# Substitutions in a minibinder against a bacterial pyrophosphokinase

The target was bacterial 2-amino-4-hydroxy-6-hydroxymethyldihydropteridine pyrophosphokinase.

Target sequence: MLNTAYLALGSNIGDRHVYLDEAIRLLGDYEDTEIVAVSTYFNNPAVAPTYQPDYLNAAIEVRTLISLRDLFELTLVVEKKLGRESKGTRDPRTIDLDILFFNDTIVSDDDLVVPHPLMHDRSFVLKPLVELVPHFVHPLLNQTIEELYENLG

Starting binder sequence: NEKEELRVVFVNYQQEMDELEAEFEEAMAEAAEEDREEVVEEYEELFDELYEQFKKDMRAVHRKYQ

Backbone model:
């Protein structure tokens, strides 16, 4: 069964543009997974609570035959390959990959929540995502991506 | 129904995070420079606790409808 996913990407250390390019390449090299669209890359200040270097952020549209769990595991493999040692810390990161949506699925496991619960308040997520899919309706919030971005004001 | 209850949990977490982030920003603005790292550490723990509670609340809704 062909699935559609949207991922957020971020990098705030090293050659950030190369890290985003390499993450996208590695995801697309995985059999049964295709990168359908890539947003513009945006430079953004790090979000509280810590002071960190600026992030370079993007969103991508992915088509895949693998499950949500397997896609999540793939993101962890890609992050580790590109030099990230732990997910969830507030230290600078070569690469962050977050699954924003996987079809209209709603999942809350210990290590994986989809849709991402804080994307509604993150211009660095919503701005690139609007480029790809402005009319997609958030399965829980019942607003389009464009509406969520506009709410940030 | 289950989806509507999940939506409520989602929205409540989002509101609580917004409030906690605002409290953190005020605490950082009021803190002396030598105290800022301690404020960050305290609020990092609070953010983590809130996320863990959110996940528990989501799972509780799922279990209710099993």
């Amino acid at each position: 069964m062909l699935n559609t996913a949207y991922l957020a990407l971020g990098s705030n250390i090293g050659d950030r543009h190369v890290y985003l390019d390499e993450a996208i390449r590695l995801l697309g090299d995985y059999e049964d997974t295709e990168i359908v669209a890539v947003s513009t890359y945006f430079n953004n200040p790090a979000v509280a609570p810590t002071y960190q270097p600026d992030y370079l952020n993007a969103a991508i549209e992915v088509r895949t035959l693998i499950s949500l769990r397997d896609l999540f595991e793939l993101t962890l493999v890609v992050e580790k390959k590109l030099g990230r040692e732990s997910k969830g810390t507030r230290d600078p990161r070569t690469i962050d990959l977050d699954i924003l949506f996987f079809n209209d699925t709603i999942v809350s496991d210990d290590d994986l929540v989809v849709p991402h619960p804080l994307m509604h308040d993150r211009s660095f997520v919503l701005k690139p995502l609007v480029e790809l899919v402005p009319h997609f309706v958030h399965p829980l919030l019942n607003q389009t991506i464009e509406e969520l971005y506009e709410n940030l004001g | 129904n289950e989806k509507e209850e999940l939506r409520v949990v989602f929205v409540n977490y989002q509101q609580e995070m917004d409030e906690l982030e605002a409290e953190f920003e005020e605490a950082m603005a009021e803190a002396a420079e030598e105290d800022r790292e301690e404020v960050v550490e305290e609020y990092e723990e609070l953010f983590d606790e809130l996320y863990e509670q959110f996940k528990k609340d989501m799972r509780a809704v799922h279990r209710k409808y099993q």

All structures and binding outcomes below were computed, with no experimental measurements behind them.

## Tyrosine 13 to isoleucine, phenylalanine 24 to leucine, phenylalanine 47 to arginine

With these substitutions, predicted binding weakened relative to the starting design. Originally, binder Tyr13 lay against target Pro117 and Leu118, binder Phe24 against target Ala48 and Pro49, and binder Phe47 against that same Pro49. Aromatic rings pack well on prolines, so their removal may have been costly, but the variant could not be placed reliably on the target.

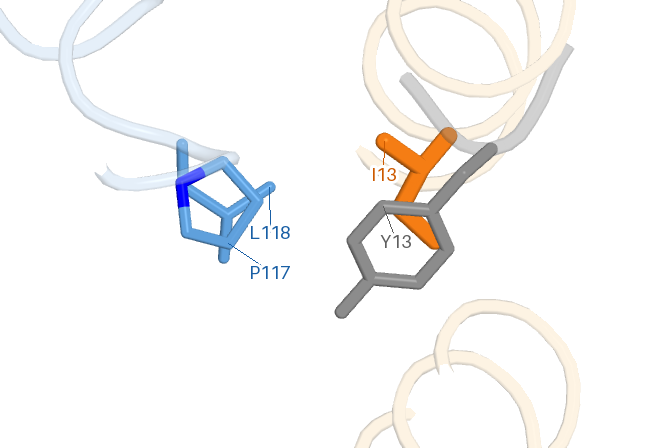
Tyrosine 13 to isoleucine, with the old side chain gray, the new one orange, and target Pro117 and Leu118 blue. The close-ups each come from a single predicted structure, whose polar contacts are dashed; only those that persist from model to model count as bonds in the text.

## Glutamine 14 to alanine, histidine 62 to phenylalanine

With this pair, the binder was expected to bind more tightly, and it became the working design. Binder Gln14 had hydrogen-bonded to target His120 and the Pro117 backbone, whereas alanine simply rested against target Asp121. Binder His62 had only grazed target Ile106 and Ser108, while phenylalanine packed against the isoleucine. An easier fit at position 14 or better hydrophobic contact at 62 may have outweighed the lost bonds.

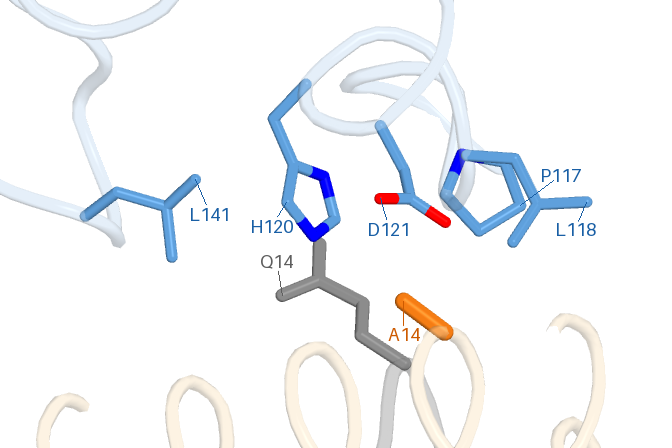
Glutamine 14 to alanine, beside target Pro117, His120 and Asp121.

## Glutamate 25 to aspartate, glutamate 37 to aspartate

These substitutions were expected to leave affinity intact and were not kept. Shortening binder Glu25 exchanged packing on target Pro49 for a glancing contact with Ala48, and binder position 37 had no stable partner in either form. A new salt bridge between binder Glu21 and target Arg122 may have compensated.

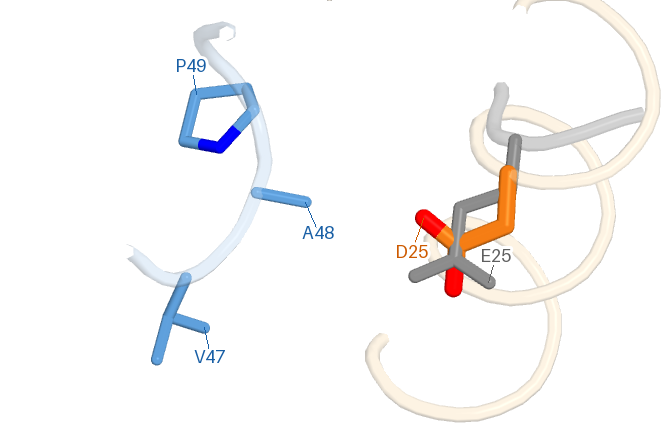
Glutamate 25 to aspartate, near target Val47, Ala48 and Pro49.

## Alanine 14 to leucine, glutamine 15 to alanine, glutamate 25 to arginine

This combination weakened predicted affinity. Binder Leu14 met target His120 and Leu141 instead of Asp121, binder Arg25 lost the glutamate's contact with target Pro49, and position 15 remained unengaged. Binder Phe10 also shifted from target Pro115 toward His138 and Leu141, suggesting that the bulkier leucine disturbed the seating of the first helix.

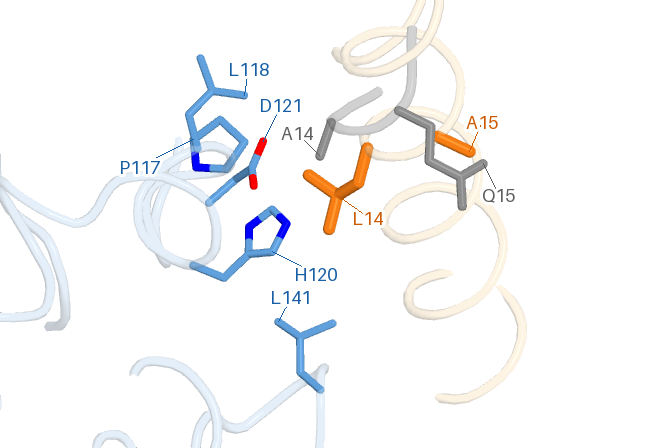
Alanine 14 to leucine and glutamine 15 to alanine, with target His120, Asp121 and Leu141.

## Arginine 7 to lysine, alanine 14 to glutamine, arginine 36 to leucine

This variant was expected to bind more weakly than the working design. Binder Lys7 preserved the packing on target Leu140 and Leu141. The restored binder Gln14 touched target His120 and Asp121 without recovering its original hydrogen bonds, and binder Leu36 gave up the arginine's contact with target Tyr51. A polar amide left unpaired at the interface was one plausible cost.

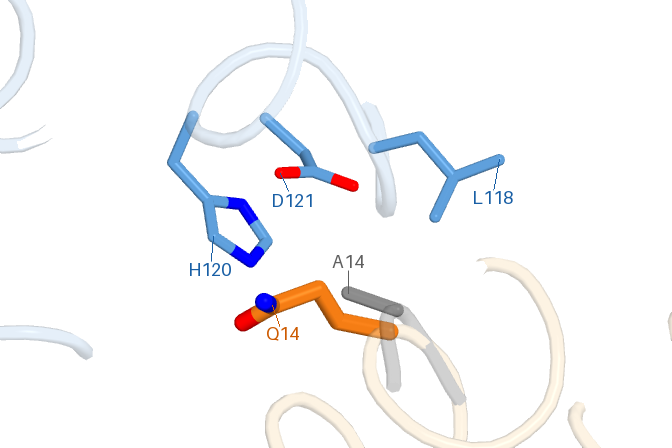
Alanine 14 to glutamine, beside target Leu118, His120 and Asp121.

## Arginine 7 to isoleucine, phenylalanine 54 to valine

With these substitutions, modelled binding held steady, and the working design was unchanged. Binder Ile7 covered target Leu140 and Leu141 as arginine had, suggesting that no charge was needed there. Binder Val54 no longer reached target Val113 and Pro117. New salt bridges from binder Asp18 and Glu21 to target Arg122 and Arg90, respectively, may have offset that loss.

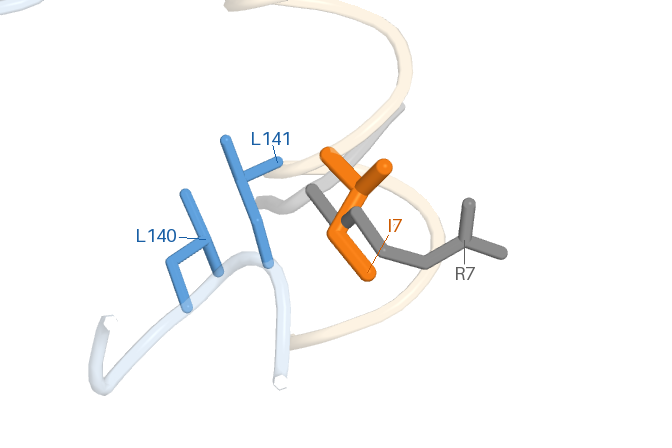
Arginine 7 to isoleucine, beside target Leu140 and Leu141.

## Leucine 6 to phenylalanine, tyrosine 13 to glutamine, arginine 36 to lysine

With this set, the binder was expected to bind far less tightly. Binder Leu6 had touched target Leu140, binder Tyr13 had covered target Pro117 and Leu118, and binder Arg36 had met target Tyr51. No dependable complex emerged, as with the earlier removal of the Tyr13 ring. That pointed to the ring as an anchor, although neither variant isolated it.

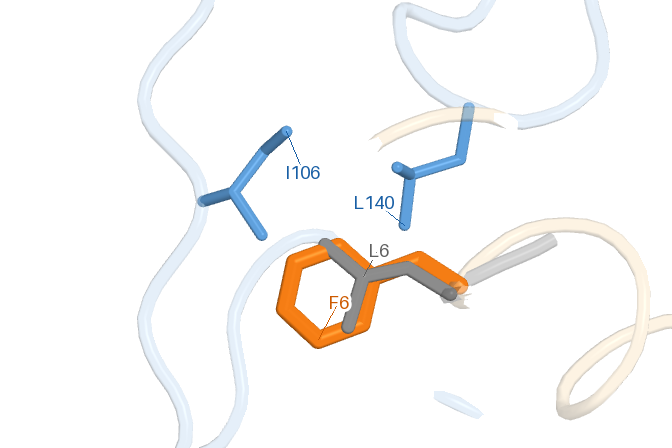
Leucine 6 to phenylalanine, with target Ile106 and Leu140.

## Lysine 3 to tyrosine, methionine 28 to serine

These substitutions were expected to lower affinity. Both binder positions kept their partners, Tyr3 on target Ile106 and Ser28 on target Pro49, so the direct contacts explained little. Elsewhere, binder Arg7 gained a hydrogen bond to the target Leu140 backbone but left Leu141, and binder Phe24 lost target Ala48.

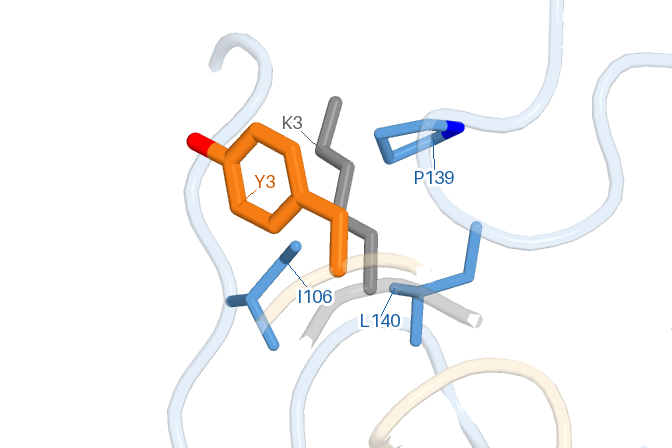
Lysine 3 to tyrosine, near target Ile106, Pro139 and Leu140.

## Phenylalanine 24 to threonine, glutamate 37 to glutamine, lysine 55 to glutamate

This combination reduced computed affinity. Binder Lys55 had hydrogen-bonded to the target Asp110 backbone and packed against Asp110 and Val113. Glutamate kept only the packing on Asp110, where a second negative charge was probably unfavorable. Binder Thr24 retained target Ala48 but lost Thr50, and binder Gln37 formed no lasting contact.

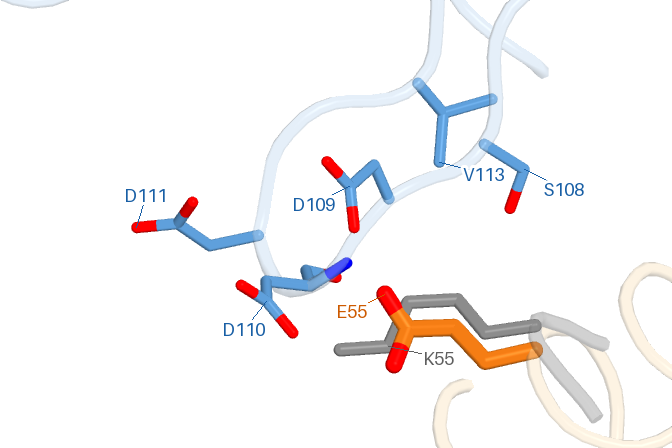
Lysine 55 to glutamate, near target Asp109, Asp110, Asp111 and Val113.

## Glutamate 37 to aspartate, phenylalanine 54 to isoleucine

This variant was expected to bind about as tightly as the working design and was not kept. Binder Ile54 held target Pro117 but released Val113, whose backbone gained a hydrogen bond with the binder's own Tyr51. Position 37 again had no partner. A smaller hydrophobic side chain thus appeared adequate at position 54.

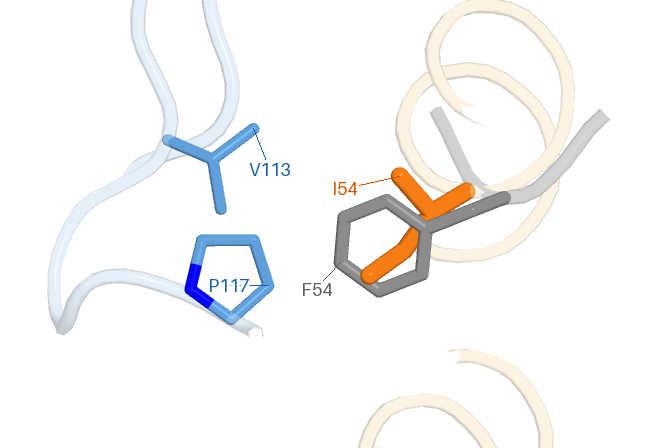
Phenylalanine 54 to isoleucine, beside target Val113 and Pro117.

## Methionine 28 to serine, phenylalanine 54 to tryptophan

With this pair, predicted binding weakened sharply, and the binder's placement became uncertain. Binder Met28 had rested on target Pro49, and binder Phe54 on target Val113 and Pro117. Ser28 had earlier accompanied a milder loss with the complex intact, so tryptophan was the likelier cause, perhaps being too large for a site that accepted valine and isoleucine.

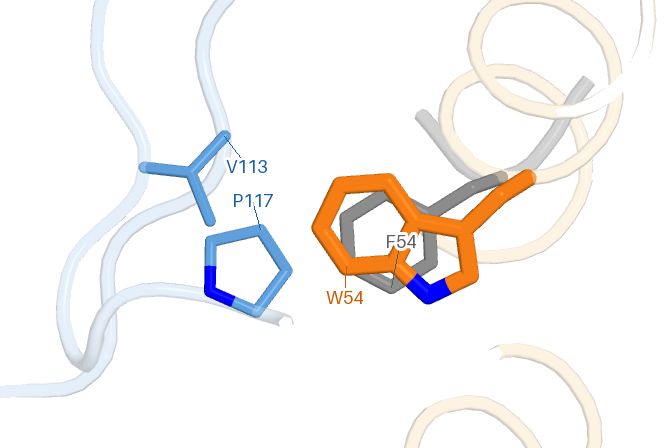
Phenylalanine 54 to tryptophan, with target Val113 and Pro117.

## Lysine 3 to leucine, phenylalanine 10 to tyrosine

With these substitutions, the binder was expected to bind more tightly, and both entered the working design. Binder Tyr10 kept the ring's contacts with target Pro115, Pro117 and Leu140, added His120, and hydrogen-bonded to the Pro115 backbone. Binder Lys3 had packed on target Ile106, whereas leucine only brushed Ile106 and Leu140. The tyrosine hydroxyl, able to satisfy a backbone carbonyl without sacrificing packing, offered a plausible explanation, though it was not tested alone.

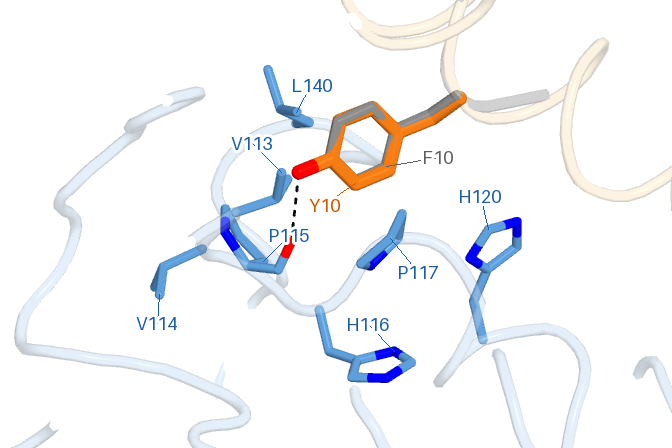
Phenylalanine 10 to tyrosine, among target Pro115, Pro117, His120 and Leu140.

## Tyrosine 13 to phenylalanine, aspartate 18 to isoleucine, glutamate 21 to threonine

These substitutions were expected to lower affinity greatly. Binder Phe13 still covered target Pro117 and Leu118, and binder Ile18 replaced a like-charge approach to target Asp121 with packing. Binder Thr21, however, lost the salt bridge to target Arg122, and binder Tyr10 stopped packing on target Pro115. Those losses may have mattered, but a role for the missing Tyr13 hydroxyl could not be excluded.

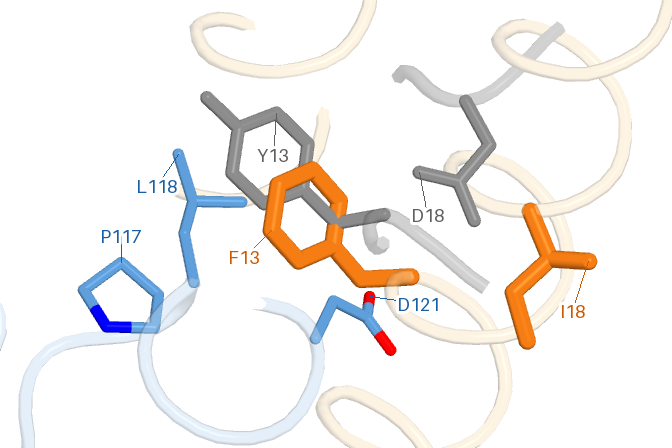
Tyrosine 13 to phenylalanine and aspartate 18 to isoleucine, with target Pro117, Leu118 and Asp121.

## Aspartate 18 to arginine, arginine 36 to glutamate

This pair left predicted affinity about where it was and was not adopted. Binder Arg18 turned the likely repulsion from target Asp121 into a salt bridge, while binder Glu36 lost the arginine's hydrogen bond and packing with target Tyr51. The effects may have cancelled, or both may have been small.

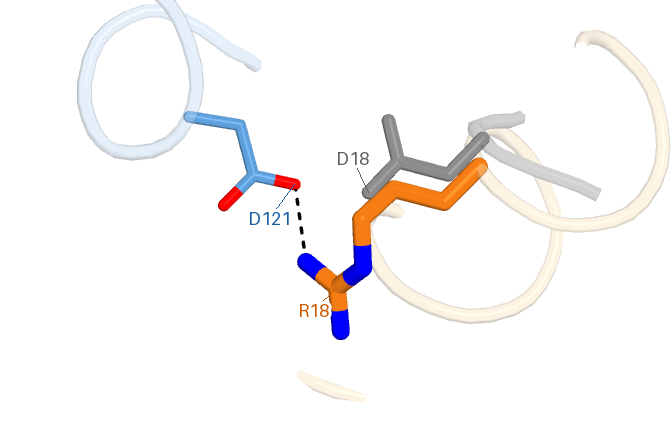
Aspartate 18 to arginine, beside target Asp121.

## Aspartate 18 to arginine, arginine 36 to glutamate, glutamate 37 to aspartate

This variant was expected to bind about as tightly as the working design, which stayed in place. Binder Arg18 again paired with target Asp121, and binder Glu36 again lost target Tyr51. Binder Asp37 made no stable contact, consistent with a position outside the interface.

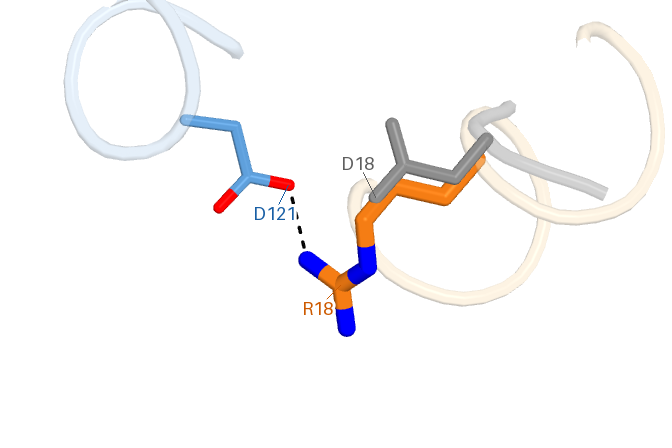
Aspartate 18 to arginine in this variant, with target Asp121.

## Arginine 7 to lysine, tyrosine 10 to phenylalanine, alanine 14 to glutamine

With these substitutions, modelled binding fell steeply. Binder Lys7 still touched target Leu140 but lost the bond to its backbone and the contact with Leu141. Binder Phe10 lost target Pro115, hydrogen bond included, and His120, while binder Gln14 lay against target His120 and Asp121 without bonding. Lys7 and Gln14 had earlier accompanied a smaller decline, suggesting that removing the Tyr10 hydroxyl added to the cost.

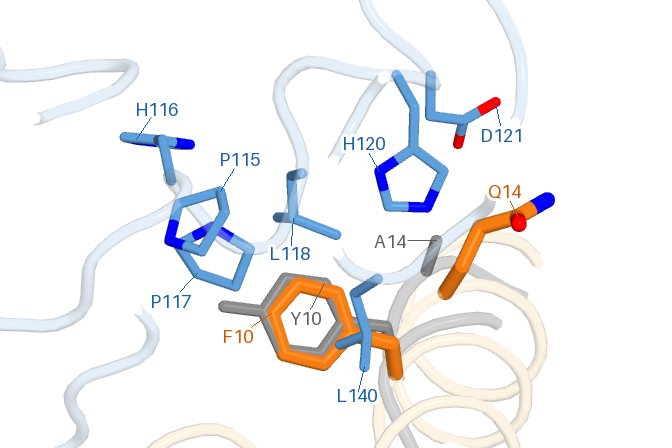
Tyrosine 10 to phenylalanine and alanine 14 to glutamine, with target Pro115, Pro117, His120 and Asp121.

## Arginine 7 to alanine, arginine 36 to glutamate, valine 40 to isoleucine

With this set, the binder was expected to bind more tightly, and all three substitutions joined the working design. Binder Ala7 stayed against target Leu140, giving up the backbone bond and Leu141. Binder Glu36 released target Tyr51, but binder Ile40 reached that ring, which valine had not steadily done. This hydrophobic contact may have more than replaced the arginine's, although the contributions were not separated.

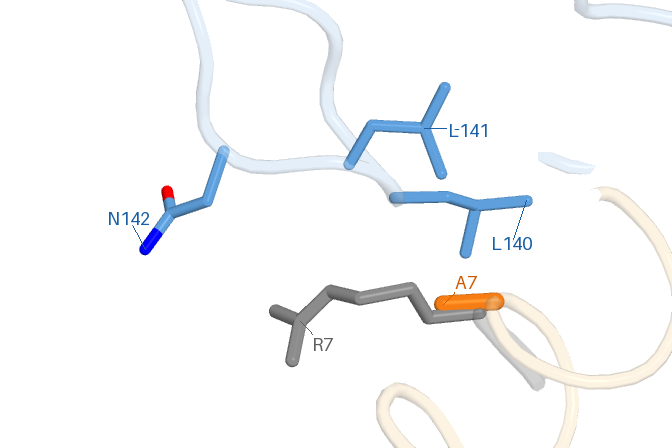
Arginine 7 to alanine, near target Leu140, Leu141 and Asn142.

## Glutamate 21 to lysine, glutamate 25 to threonine, glutamate 44 to aspartate

These substitutions were expected to lower affinity and were discarded. Binder Lys21 placed a positive charge beside target Arg122, where glutamate had formed a salt bridge. Binder position 25 went from grazing target Val47 to packing on Pro49, and the previously unengaged binder position 44 gained a hydrogen bond to target Thr89 and a salt bridge to Arg90. The charge reversal probably outweighed these gains.

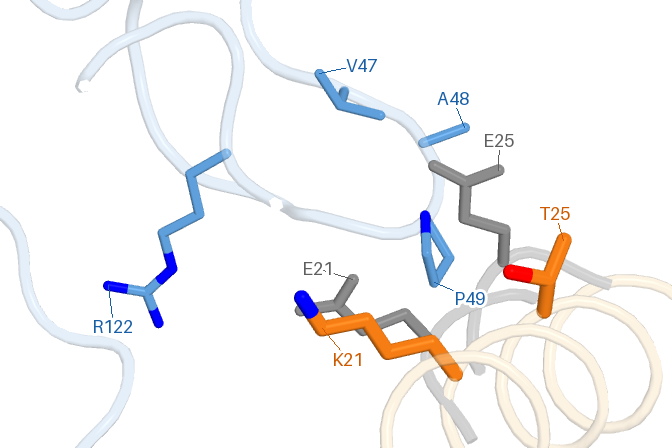
Glutamate 21 to lysine and glutamate 25 to threonine, with target Val47, Pro49 and Arg122.

## The final design and the target's preferences

The best design was predicted to bind far more tightly than the start. It carried lysine 3 to leucine, arginine 7 to alanine, phenylalanine 10 to tyrosine, glutamine 14 to alanine, arginine 36 to glutamate, valine 40 to isoleucine and histidine 62 to phenylalanine.

Final sequence: NELEELAVVYVNYAQEMDELEAEFEEAMAEAAEEDEEEVIEEYEELFDELYEQFKKDMRAVFRKYQ

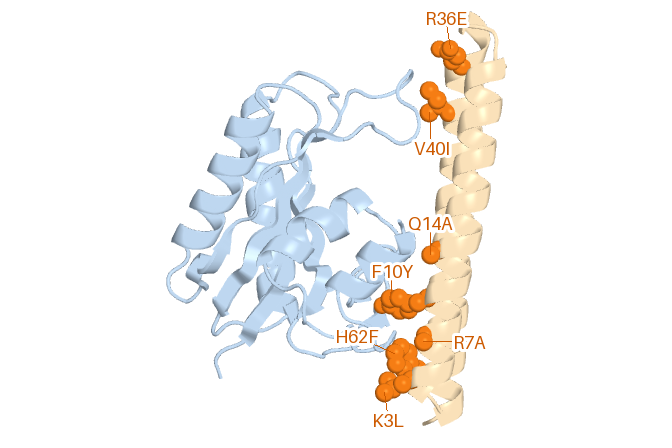
The final complex, with the target pale blue, the binder pale orange and side chains that differ from the start as orange spheres.

Although substitutions were always tested in groups, the predictions favored a first helix fitted closely to the target loop from Pro115 to Arg122. On the binder, this meant Tyr10 for packing and a backbone hydrogen bond, Tyr13 and Met17 over the loop's nonpolar residues, a small Ala14, and an acidic Glu21 opposite target Arg122. Binder Leu6 and Ala7 sufficed to cover target Leu140.

On the second helix, the predictions favored binder Ile40 against target Tyr51, a hydrophobic residue no larger than phenylalanine at 54, and basic binder Lys55 and Arg59 near target Asp110, though Arg59 was never varied. They disfavored binders that replaced Tyr13, removed the Tyr10 hydroxyl, enlarged Ala14, lost the acid at 21, shrank Phe24 or Met28, or carried tryptophan at 54 or glutamate at 55.